A binder for this Streptomyces ferredoxin has to grip a surface where small nonpolar patches and exposed backbone lie among charged side chains. The chemical problem is to bury the greasy parts without stripping water from polar groups that then find no partner.

Target: MSGRPDADRDTSAAAPESGAGTQTWRVRVDATACMGTGICAGVAPGRFRVRDGVSHPTDEFVPPTQQVVDAAESCPLEAISVTHRDTGARIAPEE

Starting nanobody (VHH): ELQLVESGGGLVQAGGSLTVSCAASGSISNIFLMGWSRQAPGKERELVAEIFRSGRTIYADTVKGRFTISRDNAKNTLYLQMNSLKPEDTAMYYCAALVFYESRANAQLYWGQGTQVTVSG

This is the structural model for those sequences.
């Protein structure tokens, strides 16, 4: 089931790769806010799937991935949250 | 109530072009975004393109560079210009609109009945 992909490098500037060890992000969708617009699956292909009117992350825990940030920032219902797994610190959307 | 009516679907050869339209009527003043999604037989509905009230657009990777979403606010009509069509683009195309009533907590997503696009070849 689990893959071990080599770095799936986004070409985004400032994306950390492993400076302070491996970082893992937690991706959550608030099902009470999500209305299934599909924006997240369009912005971050393969990271979200819309089923029965609600978006679901394909994987709850992901490496740092700019497309996941972009999806969270683009959601008009602000239903997607991205946090640092170890600390719970908010990564996206920005306040 | 908001009503969405799609039109312009049809049969077209691969490599061809087609424009589909979505006319919005009713309670249109609070539309936050409009967009196109599509569903091929046996597949889940997928986003094609969105246009926000601000004019910002988002496209699925599979259609970038070939499809263009636009809106005529005077006519309350959404368009999708589809160029360089491929058999994989064959689907029922649905117009959608996200409306905020009073606040974002009172949002509604409206869908049209769809227009069929069939790409042969």
């Amino acid at each position: 089931m689990s893959g071990r992909p080599d770095a799936d490098r986004d070409t985004s500037a400032a994306a950390p790769e492993s400076g302070a060890g491996t970082q893992t992000w937690r991706v959550r969708v608030d099902a009470t806010a999500c209305m299934g617009t599909g924006i997240c699956a369009g912005v971050a292909p393969g990271r979200f799937r819309v089923r029965d009117g609600v978006s679901h992350p394909t994987d709850e825990f992901v490496p740092p991935t700019q497309q996941v940030v972009d999806a969270a920032e683009s959601c008009p219902l602000e239903a997607i949250s991205v946090t640092h797994r170890d600390t719970g610190a908010r990564i996206a959307p920005e306040e | 109530e908001l009503q969405l009516v799609e039109s312009g679907g049809g049969l077209v050869q691969a490599g061809g072009s087609l424009t589909v339209s979505c006319a919005a009527s009713g309670s249109i003043s609070n539309i936050f975004l409009m967009g196109w999604s599509r569903q091929a037989p046996g597949k889940e509905r997928e986003l094609v393109a969105e246009i926000f009230r601000s004019g910002r657009t988002i496209y699925a990777d599979t259609v970038k560079g070939r499809f263009t979403i636009s809106r005529d606010n005077a006519k309350n009509t959404l368009y999708l210009q589809m160029n360089s069509l491929k058999p994989e683009d064959t689907a029922m195309y649905y117009c959608a609109a996200l409306v905020f009533y009073e606040s974002r907590a009172n949002a509604q997503l409206y869908w049209g009945q769809g227009t069929q696009v069939t790409v042969s070849g």

Numbering runs sequentially along each chain. All structures and outcomes are computational: a prediction, not an assay, decides each call. Each mutant is built on the best design so far, the template, and compared with it.

The first mutant combines F52M and F100Y. In the binder, Phe52 of CDR2 rests on target Ile39, while Phe100 of CDR3 grazes target Pro76 and Leu77. With these edits, the binder is predicted to hold the target far less firmly. It cannot be placed reliably, so the new contacts are unknown and either edit could be responsible.

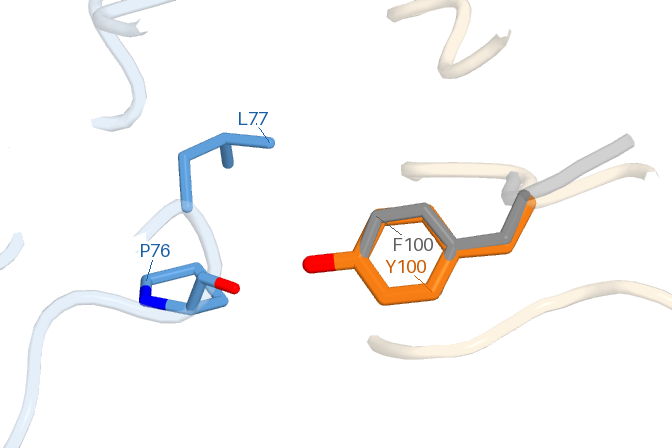
F100Y laid onto the template's pose near target Pro76 and Leu77, with the old side chain gray, the new one orange and target residues blue. Only one of the repeated predictions is pictured each time, with dashes for its possible hydrogen bonds; a bond that most other predictions lack is treated as absent in the text.

Y59L and L109T change a CDR2 tyrosine that brushes target Gly42 and a CDR3 leucine that lies against target Met35. The predicted call is sharply reduced binding. No dependable complex emerges. A shorter, more polar threonine may cover the methionine poorly, though its effect is not isolated.

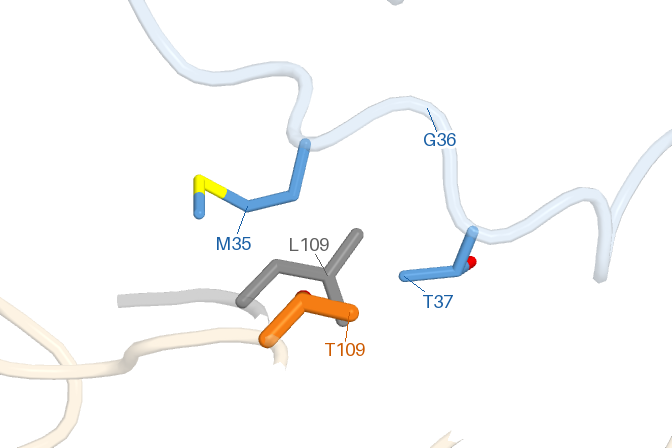
L109T beside target Met35, Gly36 and Thr37.

Q108Y replaces a CDR3 glutamine that only just reaches target Met35. Here the call is that predicted binding is down. The binder's placement becomes uncertain; one possibility is that a rigid ring is hard to accommodate at this point in the loop.

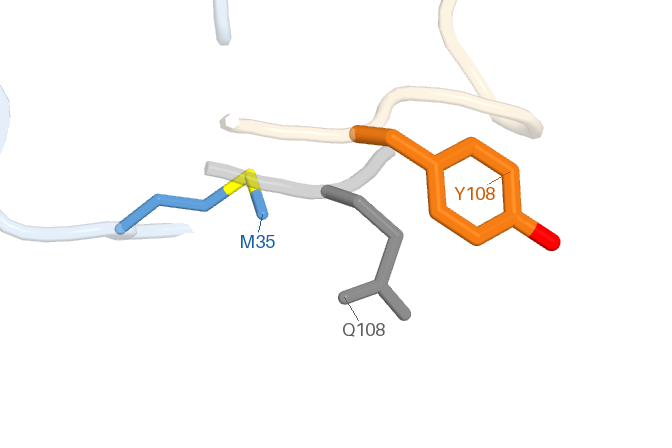
Q108Y beside target Met35.

F52M returns with L98P, altering the ring on target Ile39 and a CDR3 leucine seated against target Pro76 and Leu77. The modelled hold is much weaker, with no trustworthy arrangement to inspect. Proline could distort the loop, but both mutants carrying Met52 fare badly, so the lost ring is also suspect.

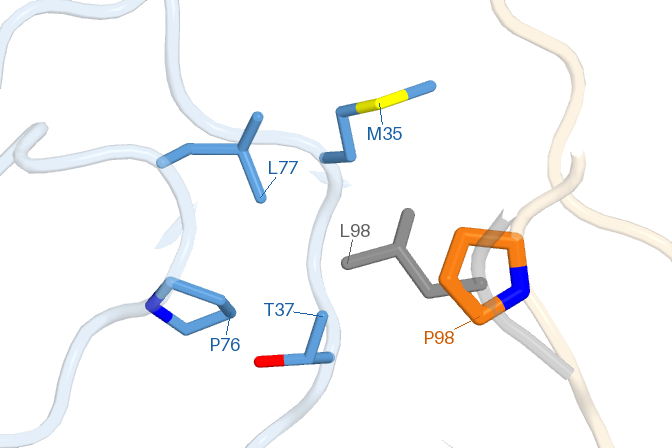
L98P laid onto the template's pose near target Met35, Thr37, Pro76 and Leu77.

Q108A and L109Y edit neighbours that both meet target Met35, the glutamine lightly and the leucine more fully. The prediction is enhanced binding, and this mutant becomes the template. Binder Ala108 makes no lasting contact, while Tyr109 spans target Met35 and Thr37. The ring's wider coverage may help, as may reduced bulk next door.

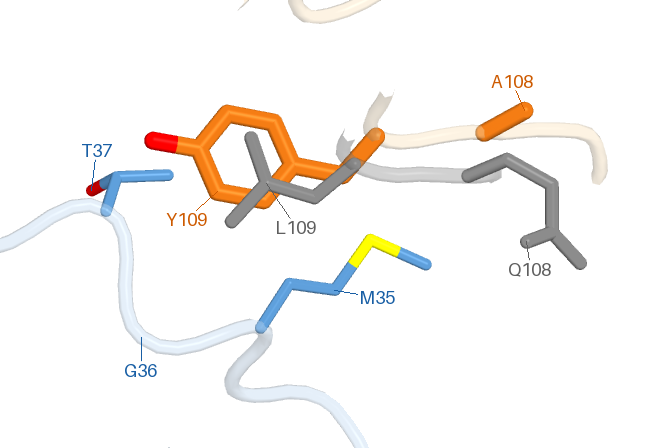
Q108A and L109Y beside target Met35, Gly36 and Thr37.

F32Y and Y59W exchange one aromatic for another at a CDR1 contact with target Pro76 and at the glancing contact with target Gly42. Computed binding is up, and both edits are carried forward. Binder Tyr32 and Trp59 touch the same partners much as before, so the contacts do not explain the gain.

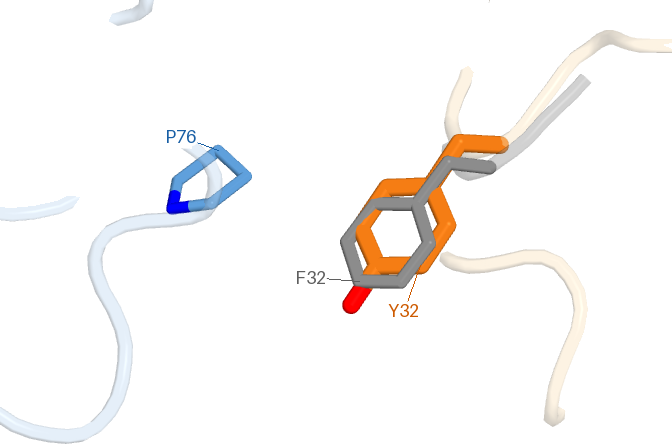
F32Y beside target Pro76.

F52I and R56Y replace the ring on target Ile39 and a CDR2 arginine that hydrogen-bonds to target Ser74. With this pair, the binder is expected to grip far less firmly. Its position is unresolved. Isoleucine lacks the flat face of phenylalanine, and tyrosine lacks arginine's charge and flexible reach; either loss could matter.

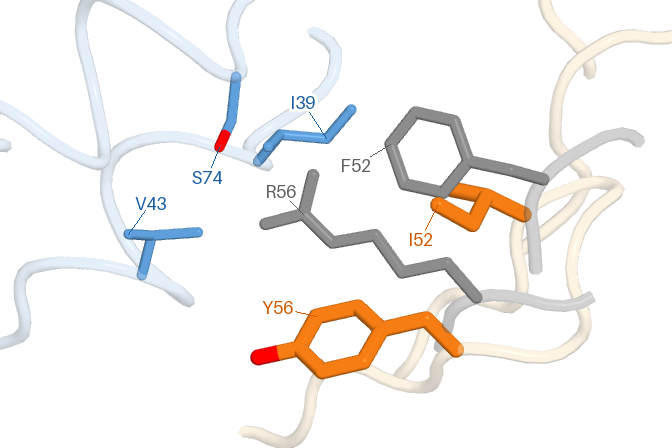
F52I and R56Y beside target Ile39, Val43 and Ser74.

I28T, W59Y, A105R and Y109L come together. Binder Ile28 and Ala105 have no regular partner, Trp59 skims target Gly42, and Tyr109 covers target Met35 and Thr37. The predicted call is reduced binding. Binder Leu109 now only grazes target Met35, and binder Ala107 loses its contact with that methionine, suggesting that this stretch of CDR3 sits more loosely.

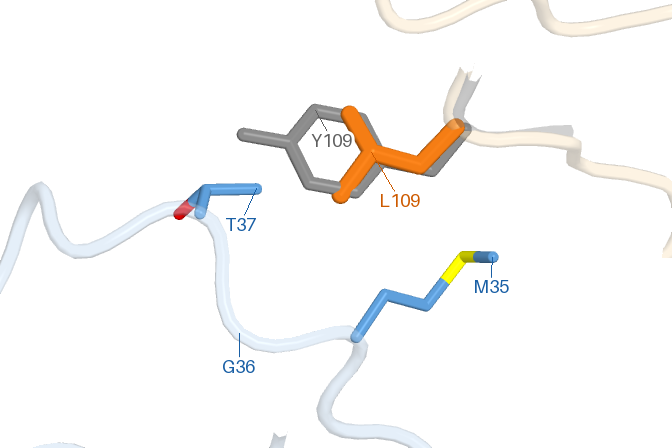
Y109L beside target Met35, Gly36 and Thr37.

L98V shortens the leucine against target Pro76 and Leu77. It comes with R104I, replacing a CDR3 arginine that hydrogen-bonds to the backbone of target Pro76 and leans on Glu78. Predicted binding is steeply down, and no reliable fit is found. Isoleucine's side chain cannot donate that hydrogen bond, and valine may fall short of the nonpolar patch.

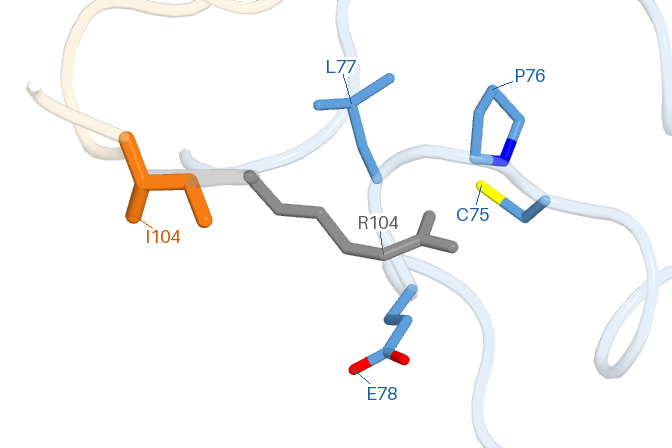
R104I laid onto the template's pose near target Cys75, Pro76, Leu77 and Glu78.

E50T changes a CDR2 glutamate pressed against target Ile39. With this edit, the binder holds the target more firmly in the prediction, and Thr50 joins the template. The threonine keeps the same partner. The likely benefit is the removal of a carboxylate from a nonpolar contact, where burying charge is costly.

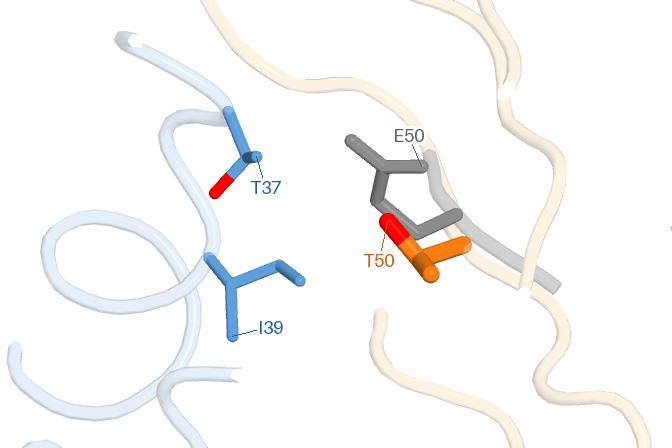
E50T beside target Thr37 and Ile39.

T57I alters a CDR2 threonine with no persistent target contact. The predicted call is essentially no effect on binding, and the template stays. The isoleucine also finds no partner, which probably explains the indifference.

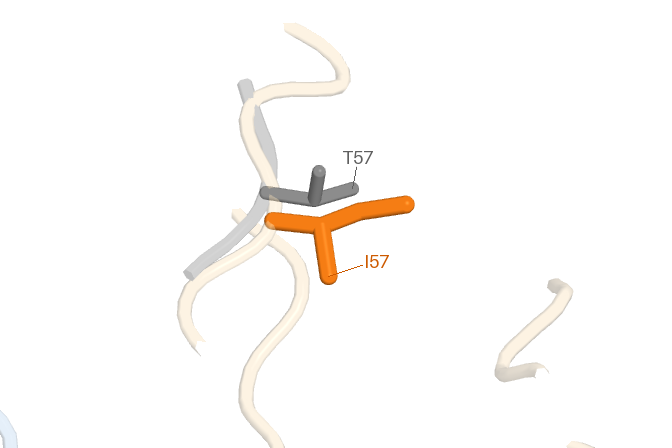
T57I, with no target residue near enough to draw.

L33V and R104N shorten a CDR1 leucine on target Pro76 and the arginine that bonds to that proline's backbone and, in this template, forms a salt bridge with target Glu78. Modelled binding is down. Binder Val33 scarcely reaches the proline, and Asn104 has no stable contact. Both replacements appear too short, though their shares of the loss cannot be separated.

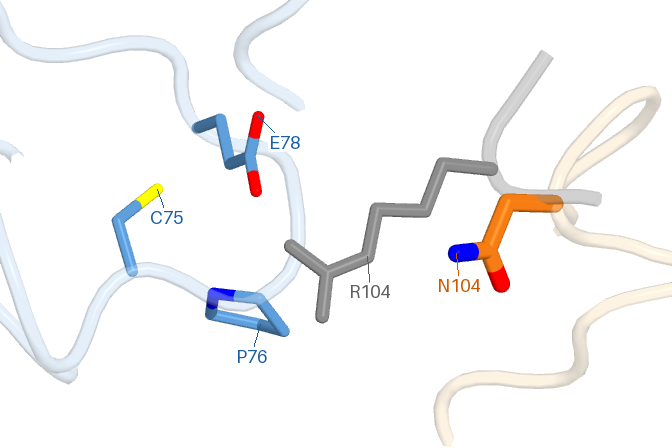
R104N beside target Cys75, Pro76 and Glu78.

I28T now appears alone, at a CDR1 position that does not engage the target. The binder is predicted to hold about as firmly, and the edit is not kept. The threonine is equally uninvolved, so the earlier loss in a mutant containing I28T probably comes from its other edits.

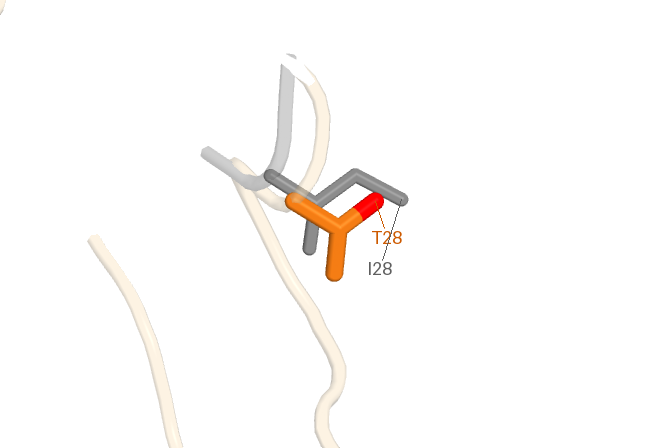
I28T, with no target residue near enough to draw.

F52R puts a charged side chain in place of the ring on target Ile39. The prediction is greatly reduced binding, with no convincing complex. This single edit points directly at binder position 52, where charge presumably makes a poor substitute for an aromatic surface against isoleucine.

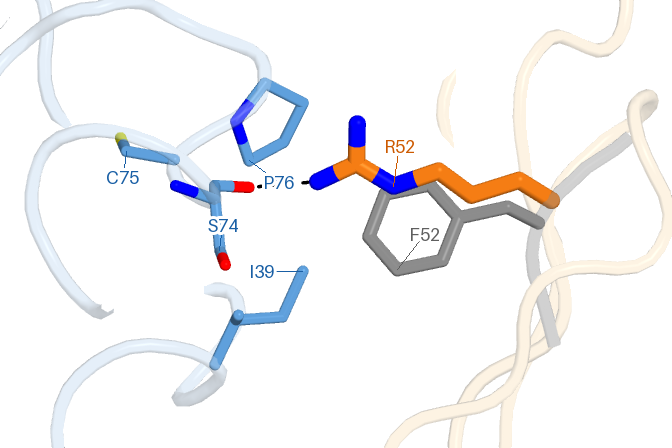
F52R beside target Ile39, Ser74, Cys75 and Pro76.

L33Y enlarges the leucine on target Pro76, while S103G removes a CDR3 side chain with no consistent partner. Computed binding is far down. Binder Tyr33 reaches target Thr37, Ile39 and Pro76, but binder Thr50 loses target Ile39 and binder Arg104 no longer lies against target Glu78. The ring may crowd out its neighbours, or glycine may loosen the loop. Extra contacts at one position need not improve the whole interface.

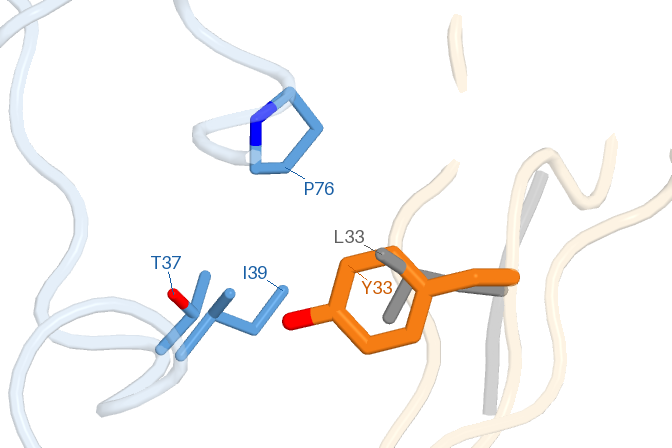
L33Y beside target Thr37, Ile39 and Pro76.

I58W and R104H change a CDR2 isoleucine fitted against target Gly42 and Val43 and the arginine that engages target Pro76 and Glu78. The expected hold is much weaker. With no credible placement, the reasons are conjecture: tryptophan may be too large against the target helix, and histidine is shorter than arginine and mostly neutral.

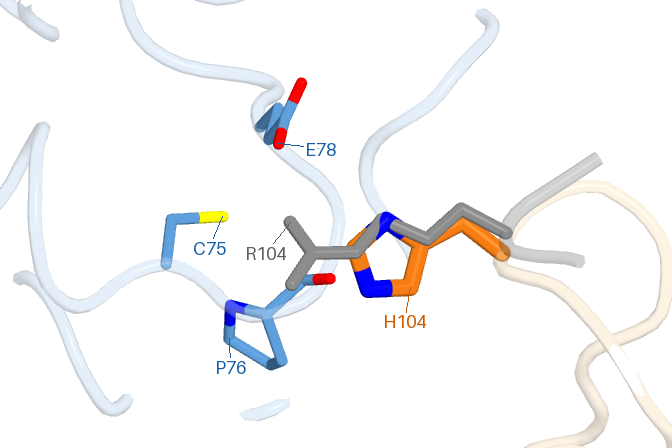
R104H beside target Cys75, Pro76 and Glu78.

F52V shrinks the residue on target Ile39, and A107F enlarges a CDR3 alanine that touches target Met35. The predicted call is a large reduction in binding, and the bound geometry is uncertain. A gap at the first site or crowding at the second could account for it.

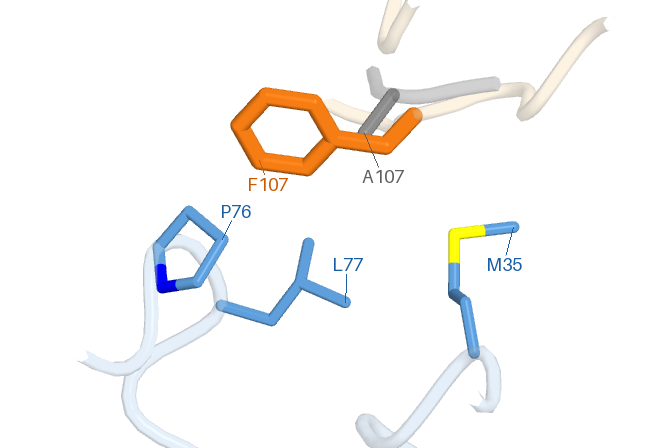
A107F beside target Met35, Pro76 and Leu77.

T50E, W59Y, A105R and Y109L alter the threonine on target Ile39, the tryptophan skimming target Gly42, an unengaged alanine and the tyrosine over target Met35 and Thr37. Predicted binding is sharply down. Binder Glu50 and Tyr59 keep those positions' partners, Arg105 finds none, and Leu109 retains only target Met35. Binder Glu44 also loses contact with target Arg51. Returning charge to the nonpolar contact probably adds to the cost of the other edits, which also appear together in an earlier losing mutant.

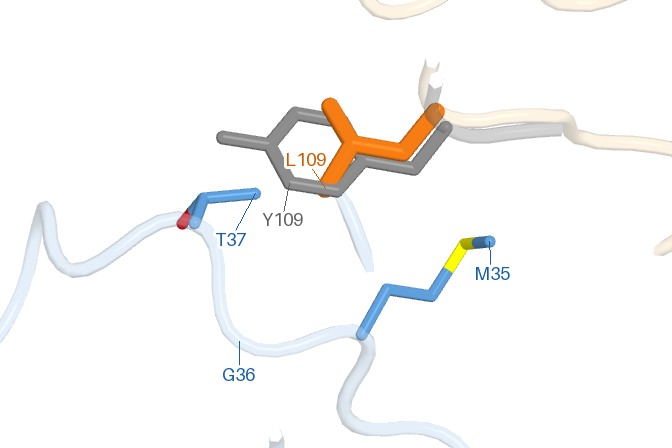
Y109L beside target Met35, Gly36 and Thr37.

T50W, T57I, W59Y and Y109L change the same binder residues facing target Ile39, Gly42, Met35 and Thr37, along with the binder's unengaged Thr57. With these edits, the binder is predicted to hold the target more firmly, and all are kept. Binder Trp50 covers target Thr37 and Ile39, and the binder's framework Leu47 now reaches that isoleucine too. Binder Ile57 stays free, Tyr59 brushes target Gly42, and Leu109 rests on target Met35. The broad, uncharged indole is the likeliest source of the gain, although no mutant isolates it.

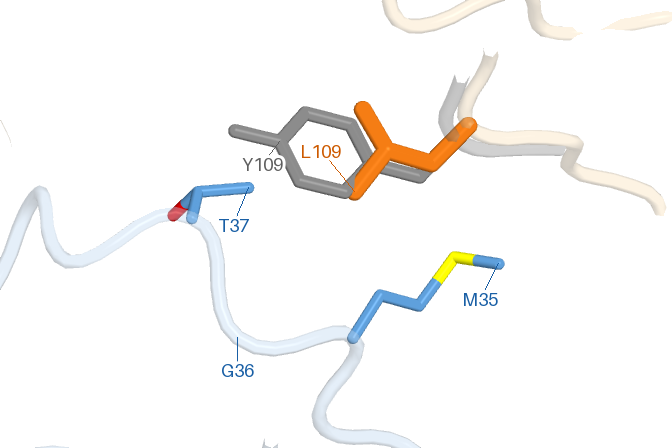
Y109L beside target Met35, Gly36 and Thr37.

This mutant is the best overall, with a confidently modelled interface and predicted binding far better than that of the starting design. Its net edits are F32Y, E50W, T57I and Q108A.

Final design: ELQLVESGGGLVQAGGSLTVSCAASGSISNIYLMGWSRQAPGKERELVAWIFRSGRIIYADTVKGRFTISRDNAKNTLYLQMNSLKPEDTAMYYCAALVFYESRANAALYWGQGTQVTVSG

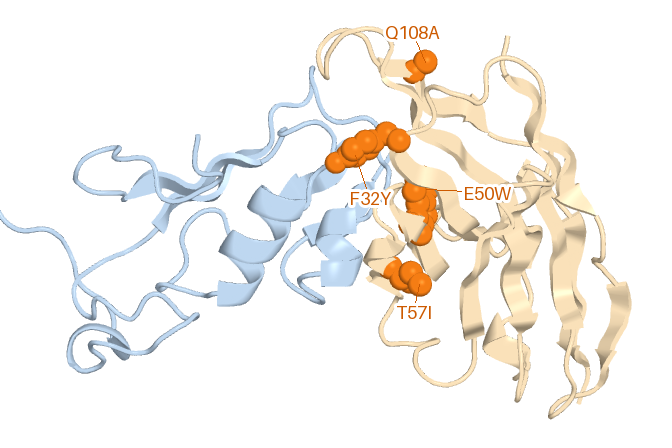
The whole final complex, with the target pale blue, the binder pale orange and side chains that differ from the start as orange spheres.

The predictions favor an uncharged, largely nonpolar cover over target Ile39, supplied by binder Leu47, Trp50, Phe52 and Ile58. Threonine beats glutamate at binder position 50, and the best design has tryptophan there. Every mutant that replaces Phe52 fares far worse, though only arginine is tested alone.

Around target Pro76, the favored binder residues are aromatics at 32 and 100, leucines at 33 and 98, and Arg104, which is long enough to bond to the target backbone and reach Glu78. Target Met35 accepts leucine or tyrosine at binder position 109, depending on the other edits, with small residues at 107 and 108. Binder Arg56 keeps its hydrogen bond to target Ser74, while the single edits at binder positions 28 and 57 make little difference.

The changes to avoid, on these predictions, are charge against target Ile39 and tyrosine at binder position 108. With less certainty, because the edits come in pairs, the same goes for shorter side chains at binder positions 33, 98 and 104 and for large rings at 33, 58 and 107.